Side-chain recognition between a minibinder and an HPt domain

The starting design was a 66-residue minibinder directed at an HPt domain-containing protein from Eubacteriales. All structures and binding effects described here were predicted by computer, and none was measured at the bench.

Target sequence: MTLKEAYEKLGGDYADTTCRIGEDMLLRLIGILLKDSNYTDICTSLKQQDYEAAFRAAHTLKGVTLNLGLSSLADKTAKLVETLRSVQDTNDIHLAFTDFDSAYRDMDTVFSELLASLALGGVKQ

Starting binder sequence: SDEAKRIIDEARESLKENGDVDYSIAVYLRELVRLEAATDDPEERREIREAMEELIDIIEEYLANN

Modelled complex:
């Protein structure tokens, strides 16, 4: 699987993103994203009903997804951010989180497969 | 570029204080991308690209040591 194919599967903008950042740098940033504590922080904060902490983590993750051209995930993260900005109905938060979580797990699966396929090219551990 | 160097200095300080590597990507990488887009001089654009790579080096080093 190529990086371009991974972006196509995820509904991201490969051409624009690689023009801005470059493919080599983008692969490094993907590796950093997969180690992201903000996804875990969103999950933990929502379980604790700490919507301020969930907002901060979601807002940060939205910024990362936008910078990496992950448009589909960024849209769902943005919708989650808006439900957390001014909490009115916790059902809205959980519905937005469900969409976000599905998209985040798809991204994690696709990019983990990509990085694993690249690692098979060279290194025994 | 003096502006790119200032952004890198701020990123180093932010990581020391907060330790949130995603914040560095969300804020400081975005600032460098915007700075490059606003700069017409090819040499300054190249320097800004080098700063982007330096930012990623800083983040990767932080993750390796923390």
């Amino acid at each position: 699987m190529t990086l371009k194919e991974a972006y196509e599967k995820l509904g991201g903008d490969y051409a624009d993103t690689t023009c801005r950042i470059g493919e080599d740098m983008l692969l490094r940033l993907i590796g950093i994203l997969l180690k992201d504590s903000n996804y875990t922080d969103i999950c933990t904060s929502l379980k604790q009903q700490d919507y301020e902490a969930a907002f901060r983590a979601a807002h940060t993750l939205k910024g990362v997804t936008l910078n990496l051209g992950l448009s589909s995930l960024a849209d769902k993260t943005a919708k989650l951010v808006e439900t957390l900005r001014s909490v009115q109905d916790t059902n809205d938060i959980h519905l937005a989180f469900t969409d976000f979580d599905s998209a985040y797990r798809d991204m994690d699966t696709v990019f983990s497969e990509l990085l694993a396929s690249l690692a098979l090219g060279g290194v025994k551990q | 570029s003096d502006e790119a160097k200032r952004i890198i200095d701020e990123a180093r300080e932010s990581l020391k204080e907060n330790g949130d590597v995603d914040y560095s990507i969300a804020v400081y990488l975005r600032e460098l991308v915007r700075l490059e887009a606003a700069t017409d001089d090819p040499e300054e654009r190249r320097e800004i690209r080098e700063a982007m790579e330096e930012l990623i080096d800083i983040i990767e080093e932080y993750l390796a040591n923390n």

The binder presented its second and third helices to a largely helical site on the target. From helix 2, Ile25 lay against a hydrophobic patch formed by target Leu29, Ile32 and Val64, while Ala26 rested on target Gly63. Both binder residues made backbone hydrogen bonds to target Asn67. Nearby, binder Asp22 sat close to target Asp36. From helix 3, Met52, Ile56, Ile59 and Leu63 covered a strip running from target Met25 to Ile32. Binder Arg49 hydrogen-bonded to the target backbone at residues 19 to 21, and binder Asp57 and Glu60 formed salt bridges with target Arg28.

Each candidate was made by mutating the best binder so far, called the template, and was compared with it. The starting design was the first template.

1. The first mutation was Ile25 to Leu, at the helix 2 position that touched target Leu29, Ile32 and Val64. The candidate was predicted to bind more tightly and became the template. Leucine retained target Ile32, Val64 and the backbone bond to Asn67 but gave up Leu29. Binder Asp22 also lost contact with target Val64, and binder Arg49 its bond to target Cys19. These losses did not explain the gain, although leucine's greater preference for helices may have contributed.

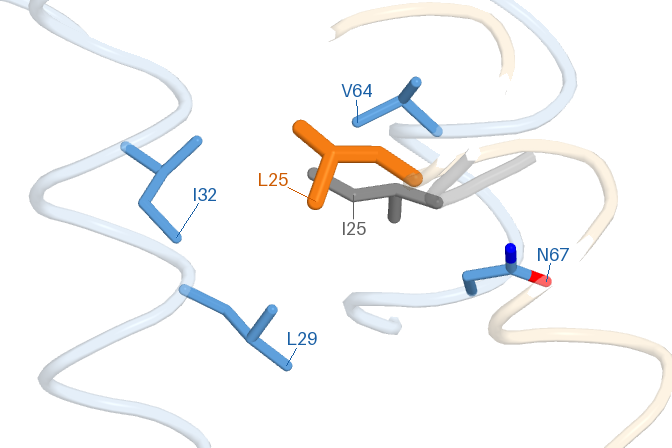
Ile25 to Leu beside target Leu29, Ile32, Val64 and Asn67, with the old side chain in gray, the new one in orange and target residues in blue. Here and below, any dashes link polar atoms that lie close in one sampled model; the text goes by what most predictions agree on, which may be fewer bonds.

2. Asp57 to Leu replaced a helix 3 residue that formed a salt bridge with target Arg28. The result was a poorer predicted binder, and the template stood. Leucine only grazed the arginine. The likely cost was the exchange of a charge pair for a hydrocarbon side chain that found little to lie against.

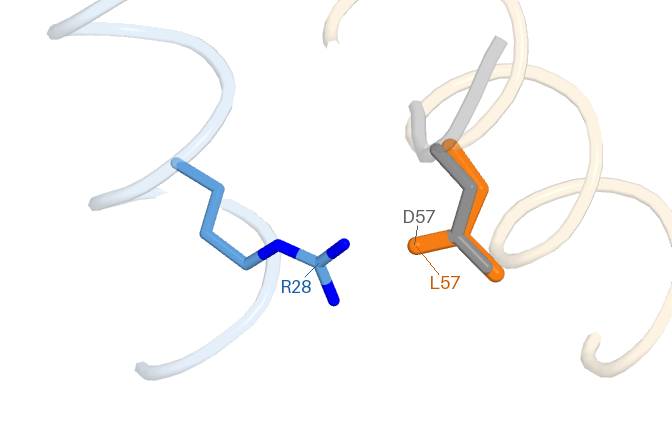
Asp57 to Leu, shown with target Arg28.

3. Tyr23 to Leu altered a helix 2 residue that made only marginal contact with target Thr60. This candidate underperformed badly in silico and was set aside. Leu23 had no consistent contact with the target. So small a change at the interface did not account for so large a loss, and the aromatic ring may have mattered to the binder's own structure.

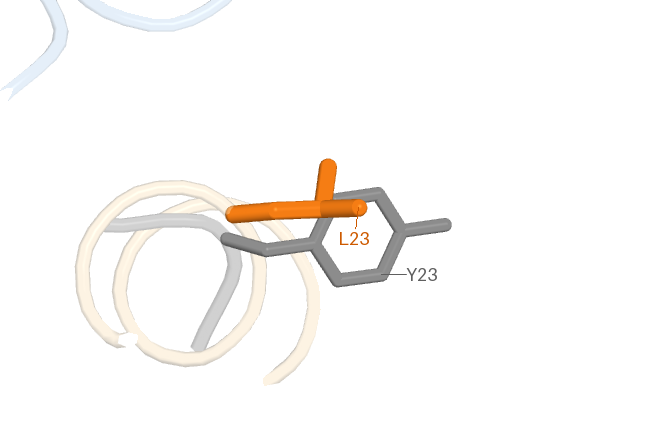
Tyr23 to Leu, with the old binder laid onto the new pose and no target residue near enough to be drawn.

4. Arg49 to Asp reversed a charge in helix 3, where the arginine lay against target Ile21 and hydrogen-bonded to its backbone. Binding was predicted to be far weaker, so Arg49 stayed. The candidate could not be placed on the target with confidence. A plausible reason was that arginine can reach backbone carbonyls and donate hydrogen bonds to them, which a short carboxylate cannot.

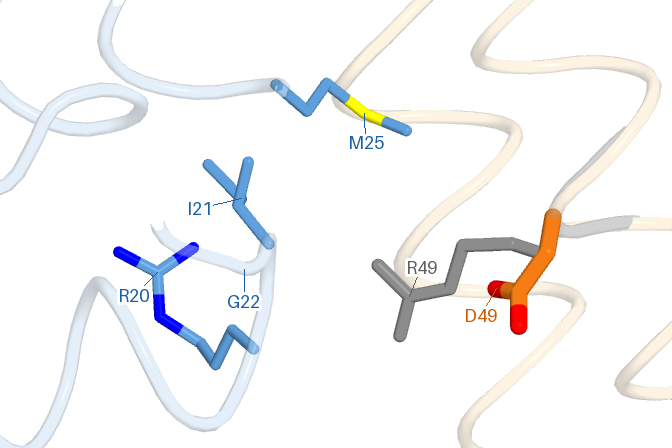
Arg49 to Asp, laid onto the template's pose, with target Arg20, Ile21, Gly22 and Met25.

5. Met52 to Ile changed a helix 3 side chain that rested on target Met25. The candidate was predicted to bind more weakly and was not kept. Isoleucine still touched Met25, and binder Arg49 now did so too, leaving no obvious loss of contact to blame. Flexible methionine may have fitted this surface better than a side chain branched near the backbone.

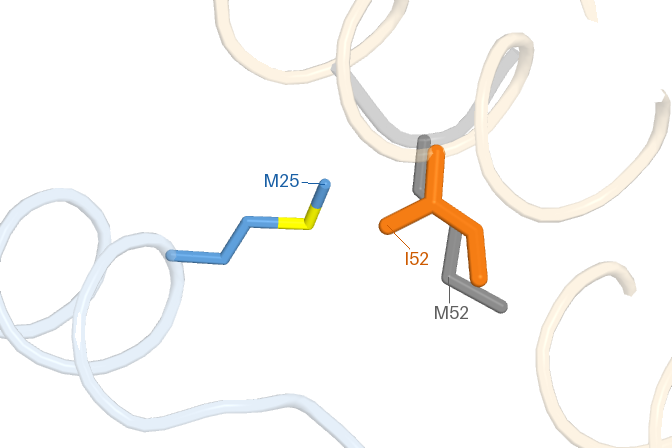
Met52 to Ile next to target Met25.

6. Ile59 to Trp enlarged a helix 3 residue in contact with target Ile32. It gave a much poorer predicted binder, and the template was unchanged. The indole reached target Leu29, Ile32 and Val64, but binder Leu25 lost its hold on the latter two, and binder Asp22 no longer rested against target Asn38. Tryptophan appeared to compete with Leu25 for a patch that was already occupied.

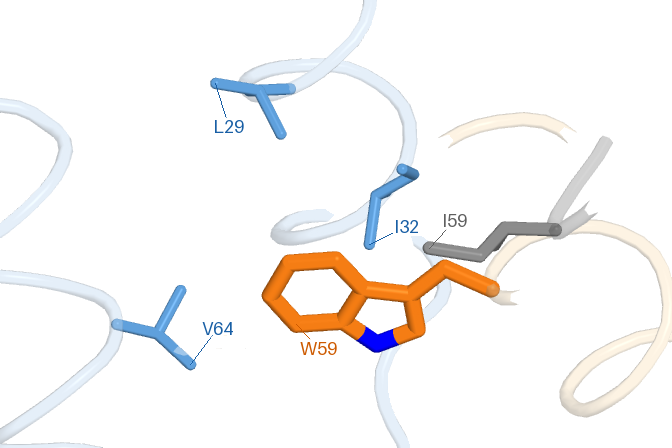
Ile59 to Trp among target Leu29, Ile32 and Val64.

7. Leu25 to Trp and Val33 to Ile were made together in helix 2. Leu25 had touched target Ile32 and Val64 and bonded through its backbone to Asn67, whereas Val33 had scarcely reached target Arg20. The pair underperformed in silico and was dropped. Trp25 added contact with target Leu29 and a hydrogen bond to Asp36 but lost the Asn67 bond, and Ile33 remained peripheral. Binder Leu63 gained target Lys35, while binder Ala26 left target Gly63 and binder Asp22 lost its bond to target Asn38. The large ring may have shifted helix 2, though neither mutation was tested alone.

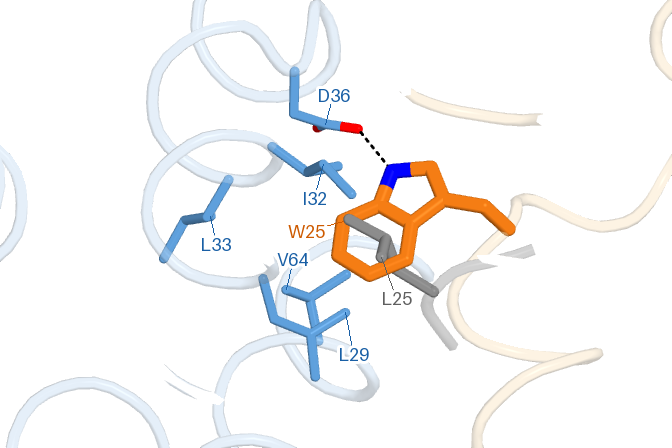
Leu25 to Trp with target Leu29, Ile32, Leu33, Asp36 and Val64.

8. Asp22 to Gly removed a helix 2 side chain that hydrogen-bonded to target Asn38 and lay against the like-charged target Asp36. The candidate was predicted to bind far more tightly and became the template. The backbone of Gly22 now hydrogen-bonded to Asp36. Binder Asp20 took over the bond to Asn38, though it too came near Asp36, and binder Leu63 gained contact with target Lys35. Removing the side chain probably eased both crowding and repulsion, letting the main chain approach the target's carboxylate.

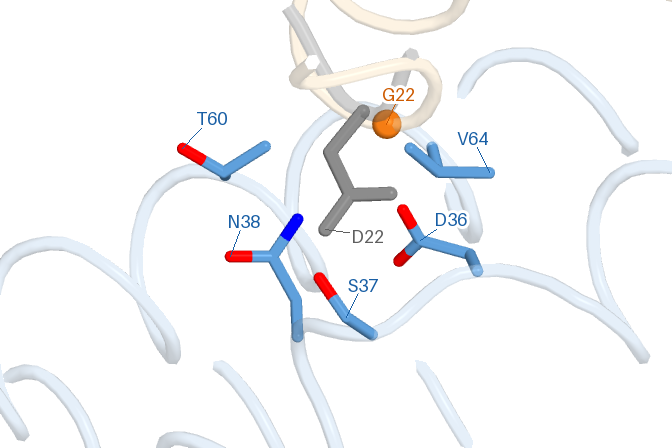
Asp22 to Gly with target Asp36, Ser37, Asn38, Thr60 and Val64.

9. Leu63 to Trp was made near the end of helix 3, where leucine met target Ile32 and Lys35. Predicted binding was much weaker, and leucine was retained. Tryptophan touched the same target residues, while binder Glu60 lost contact with Ile32. The extra bulk found no new partner and may have pushed this end of the helix away.

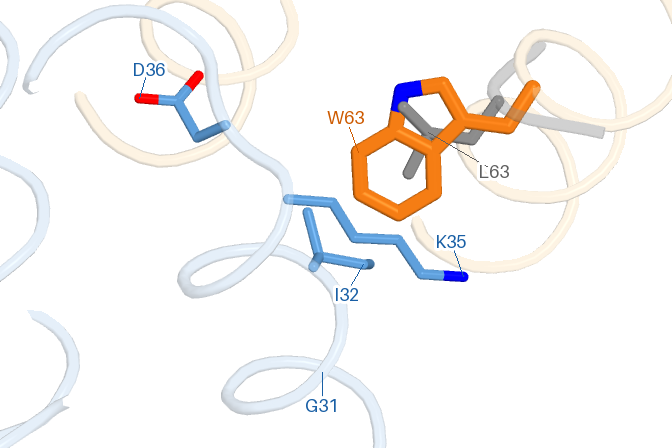
Leu63 to Trp beside target Gly31, Ile32, Lys35 and Asp36.

10. Asp20 to Thr was combined with Glu60 to Asn. Asp20, in a loop, had bonded to target Asn38 while lying near Asp36, and Glu60, in helix 3, had paired with target Arg28 and touched Ile32. The candidate performed about as well in silico as the template, which stayed. Thr20 kept the Asn38 bond without the like charge, but Asn60 lost the salt bridge and only brushed Ile32. Binder Ile56 gained target Ile32 as binder Leu63 lost it, and binder Arg30 met target Asn67. A benefit and a cost may have cancelled, or both mutations may have mattered little.

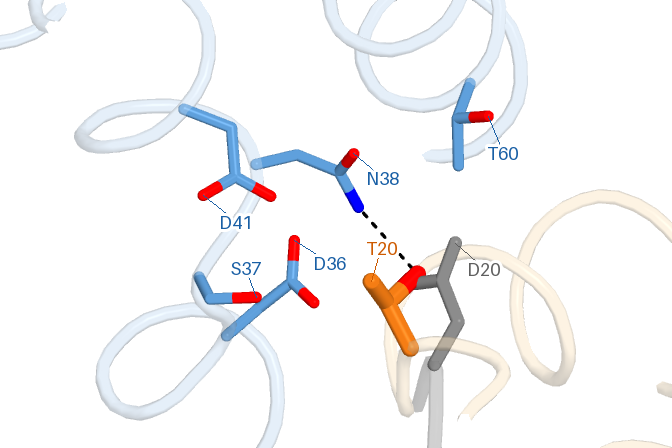
Asp20 to Thr with target Asp36, Ser37, Asn38, Asp41 and Thr60.

11. Asp20 to Glu and Leu25 to Phe enlarged both the loop residue bonded to target Asn38 and the helix 2 residue seated on target Ile32 and Val64. This was a far poorer predicted binder, and neither mutation went forward. Glu20 had no persistent target contact, while Phe25 extended its reach to target Leu29, Leu33 and Leu68. The lost hydrogen bond, crowding by the ring, or both could have been responsible. Touching more of the patch did not ensure a better fit.

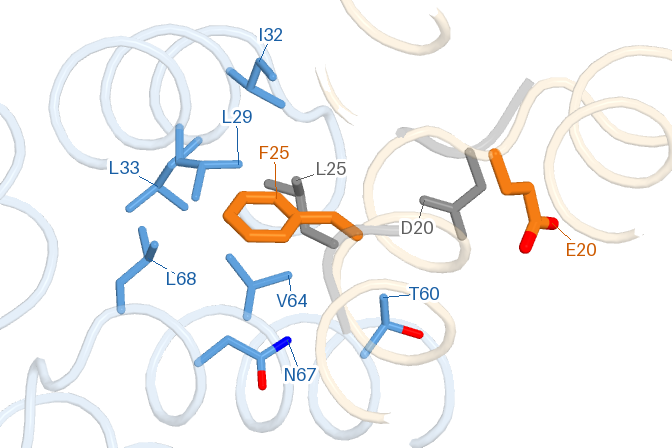
Leu25 to Phe and Asp20 to Glu, with target residues including Leu29, Ile32, Leu33, Val64 and Leu68.

12. Ala26 to Ser added a hydroxyl where helix 2 lay over target Gly63 and made a backbone bond to Asn67. Predicted binding was essentially unchanged, and the template kept alanine. Serine preserved both interactions. It was apparently small enough for this close approach, but its hydroxyl brought no evident advantage.

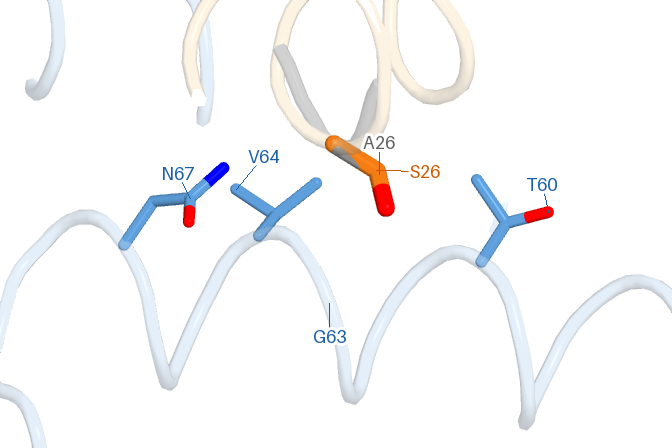
Ala26 to Ser facing target Thr60, Gly63, Val64 and Asn67.

13. Leu25 to Val was paired with Ile56 to Glu. Leu25 had covered target Ile32 and Val64 from helix 2, and Ile56 had lain against target Met25, Arg28 and Leu29 from helix 3. The candidate underperformed severely in silico and was discarded. No reliable bound arrangement emerged, so new contacts could not be assigned. Valine may have been too short, and glutamate may have been costly to bury against a largely nonpolar surface despite the nearby arginine, but the two effects were not separated.

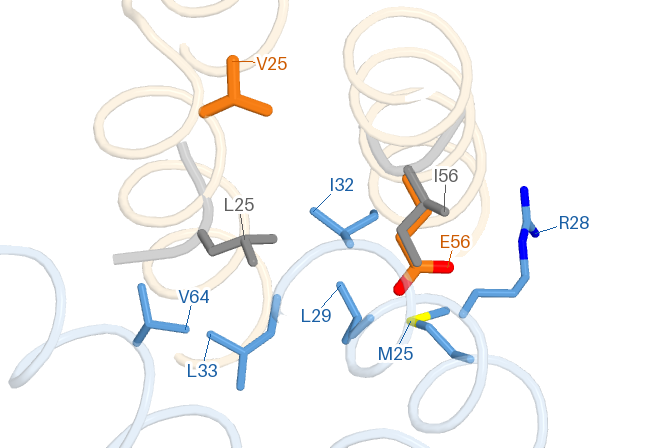
Ile56 to Glu and Leu25 to Val, laid onto the template's pose, with target Met25, Arg28, Leu29, Ile32, Leu33 and Val64.

14. Ser24 to Leu and Ile59 to Met came together. Ser24, in helix 2, had no stable contact with the target, while Ile59, in helix 3, touched target Ile32. The candidate outperformed the template in silico, and both mutations were carried forward. Leu24 still lacked a steady target partner, and Met59 stayed on Ile32. Further along helix 2, Arg30 gained contact with target Asn67 and Val33 with target Arg20. A more stable or slightly reseated helix 2 was one possible explanation, but neither mutation could be credited alone.

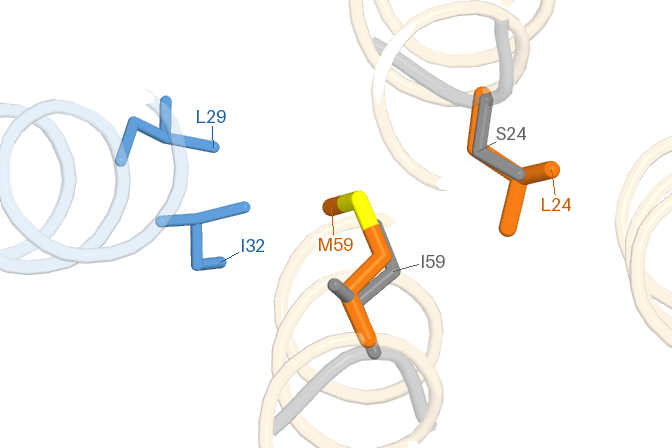
Ile59 to Met and Ser24 to Leu, shown with target Leu29 and Ile32.

15. Leu25 to Ile and Met59 to Leu changed two side chains that shared target Ile32, with Leu25 also touching Val64. The result was a comparable predicted binder, so the template remained. Ile25 kept the existing contacts and added target Leu29, and Leu59 stayed on Ile32. The patch seemed to accept more than one combination of medium-sized nonpolar side chains.

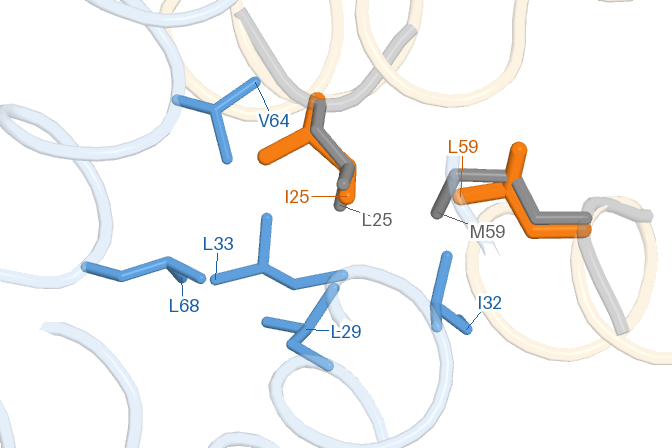
Leu25 to Ile and Met59 to Leu with target Leu29, Ile32, Leu33, Val64 and Leu68.

16. Arg30 to Ser shortened a helix 2 residue that leaned on target Asn67. The candidate ran about level with the template in silico and was not adopted. Serine hardly reached Asn67, which suggested that the arginine's contact had contributed little.

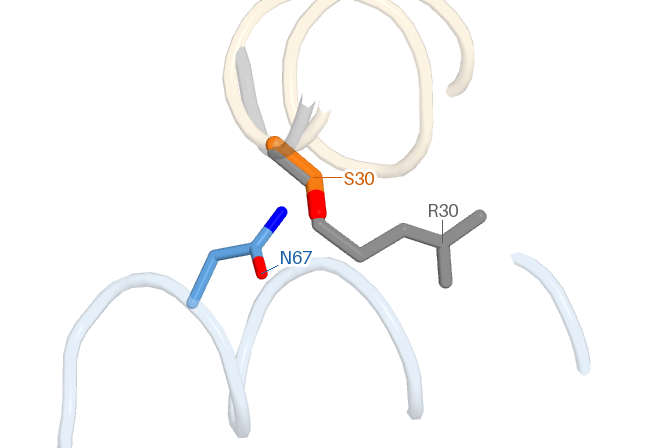
Arg30 to Ser beside target Asn67.

17. Glu36 to Lys, in helix 2, accompanied Asp57 to Asn, in helix 3. Glu36 had only skimmed target Arg20, and Asp57 had formed a salt bridge with target Arg28. Binding was predicted to be about as tight as before, and the template was kept. Lys36 hydrogen-bonded to the backbone of Arg20, and Asn57 held Arg28 by a hydrogen bond. Binder Val21, Ala26 and Met52 gained target Ile32, Thr60 and Ile21, respectively, but binder Arg49 lost its bonds to the target backbone and binder Glu53 left target Met25. Set beside candidate 2, this suggested that a polar partner for Arg28 might suffice at position 57, although Lys36 could have masked a cost.

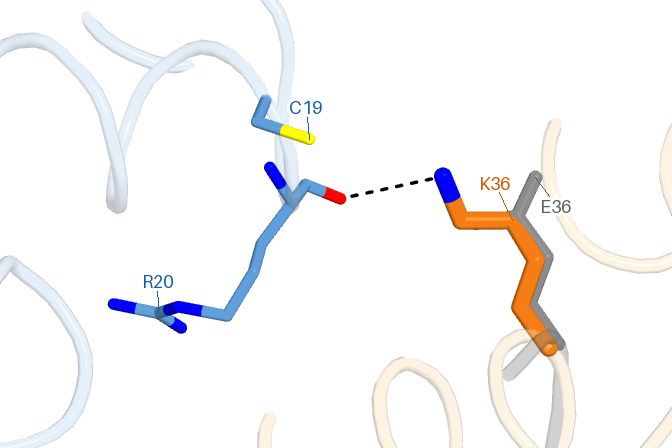
Glu36 to Lys with target Cys19 and Arg20.

18. Gly22 to Asn placed a neutral side chain where the helix 2 backbone bonded to target Asp36. The candidate was predicted to bind far more weakly, and glycine stayed. Asn22 hydrogen-bonded to Asp36 and pressed against it and target Val64. Binder Leu25 gained target Leu29, while binder Arg30 lost target Asn67. Because uncharged asparagine, like aspartate, fared much worse than glycine, bulk was probably a liability here regardless of charge.

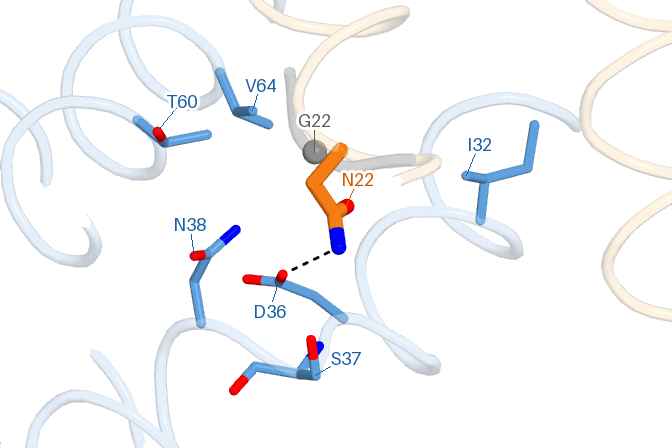
Gly22 to Asn with target Ile32, Asp36, Ser37, Asn38, Thr60 and Val64.

19. Leu25 to Ile was made alone, at the helix 2 contact with target Ile32 and Val64. Predicted binding was much the same, and leucine was retained. Ile25 added target Leu29 and Leu68 while keeping the backbone bond to Asn67, and binder Val21 gained target Ile32. Leucine's advantage in candidate 1 thus seemed to depend on its surroundings, which had since changed at binder positions 22, 24 and 59.

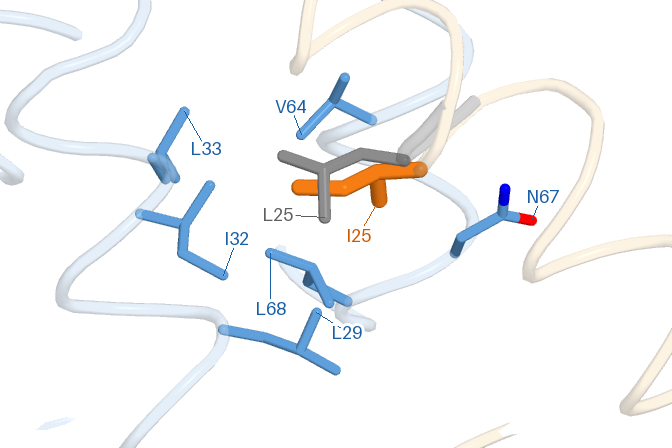
Leu25 to Ile among target Leu29, Ile32, Leu33, Val64, Asn67 and Leu68.

The best design overall was candidate 14, which carried Asp22 to Gly, Ser24 to Leu, Ile25 to Leu and Ile59 to Met. It was predicted to bind far more tightly than the starting design, and its interface was modelled with confidence.

Final binder sequence: SDEAKRIIDEARESLKENGDVGYLLAVYLRELVRLEAATDDPEERREIREAMEELIDIMEEYLANN

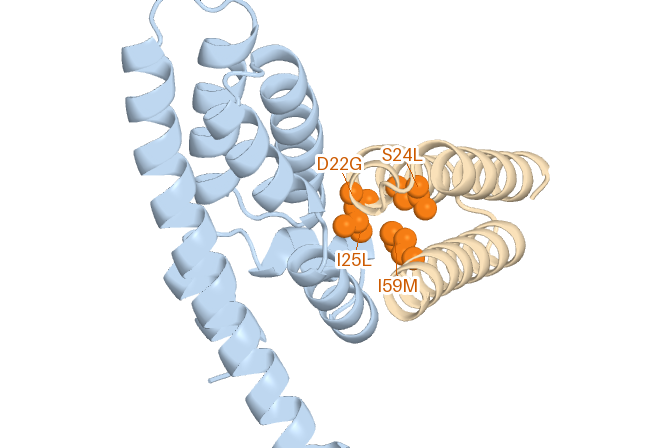
The whole final complex, with the target in pale blue, the binder in pale orange and the side chains that differ from the start as orange spheres.

Against this target, the predictions favored medium-sized nonpolar side chains over the surface formed by target Met25, Leu29, Ile32 and Val64. On the binder, that meant leucine or isoleucine at 25, methionine at 52, methionine or leucine at 59, leucine at 63 and probably a hydrophobic residue such as isoleucine at 56. Every candidate with an aromatic ring at 25, 59 or 63 was a poorer predicted binder, even when the ring touched more of the target. Where helix 2 came close, small residues were favored, above all glycine at 22 opposite target Asp36, with alanine or serine serving at 26 over target Gly63.

Around that core, the predictions favored keeping binder Arg49 within reach of the target backbone and an acidic, or perhaps neutral polar, residue at 57 for target Arg28. They also favored retaining binder Tyr23 despite its slight contact, while Leu24 was supported only in company with Met59. Binder position 30 appeared permissive. The changes to avoid were aspartate or asparagine at 22, an acid at 49, a hydrophobic replacement at 57 and oversized side chains on the central patch.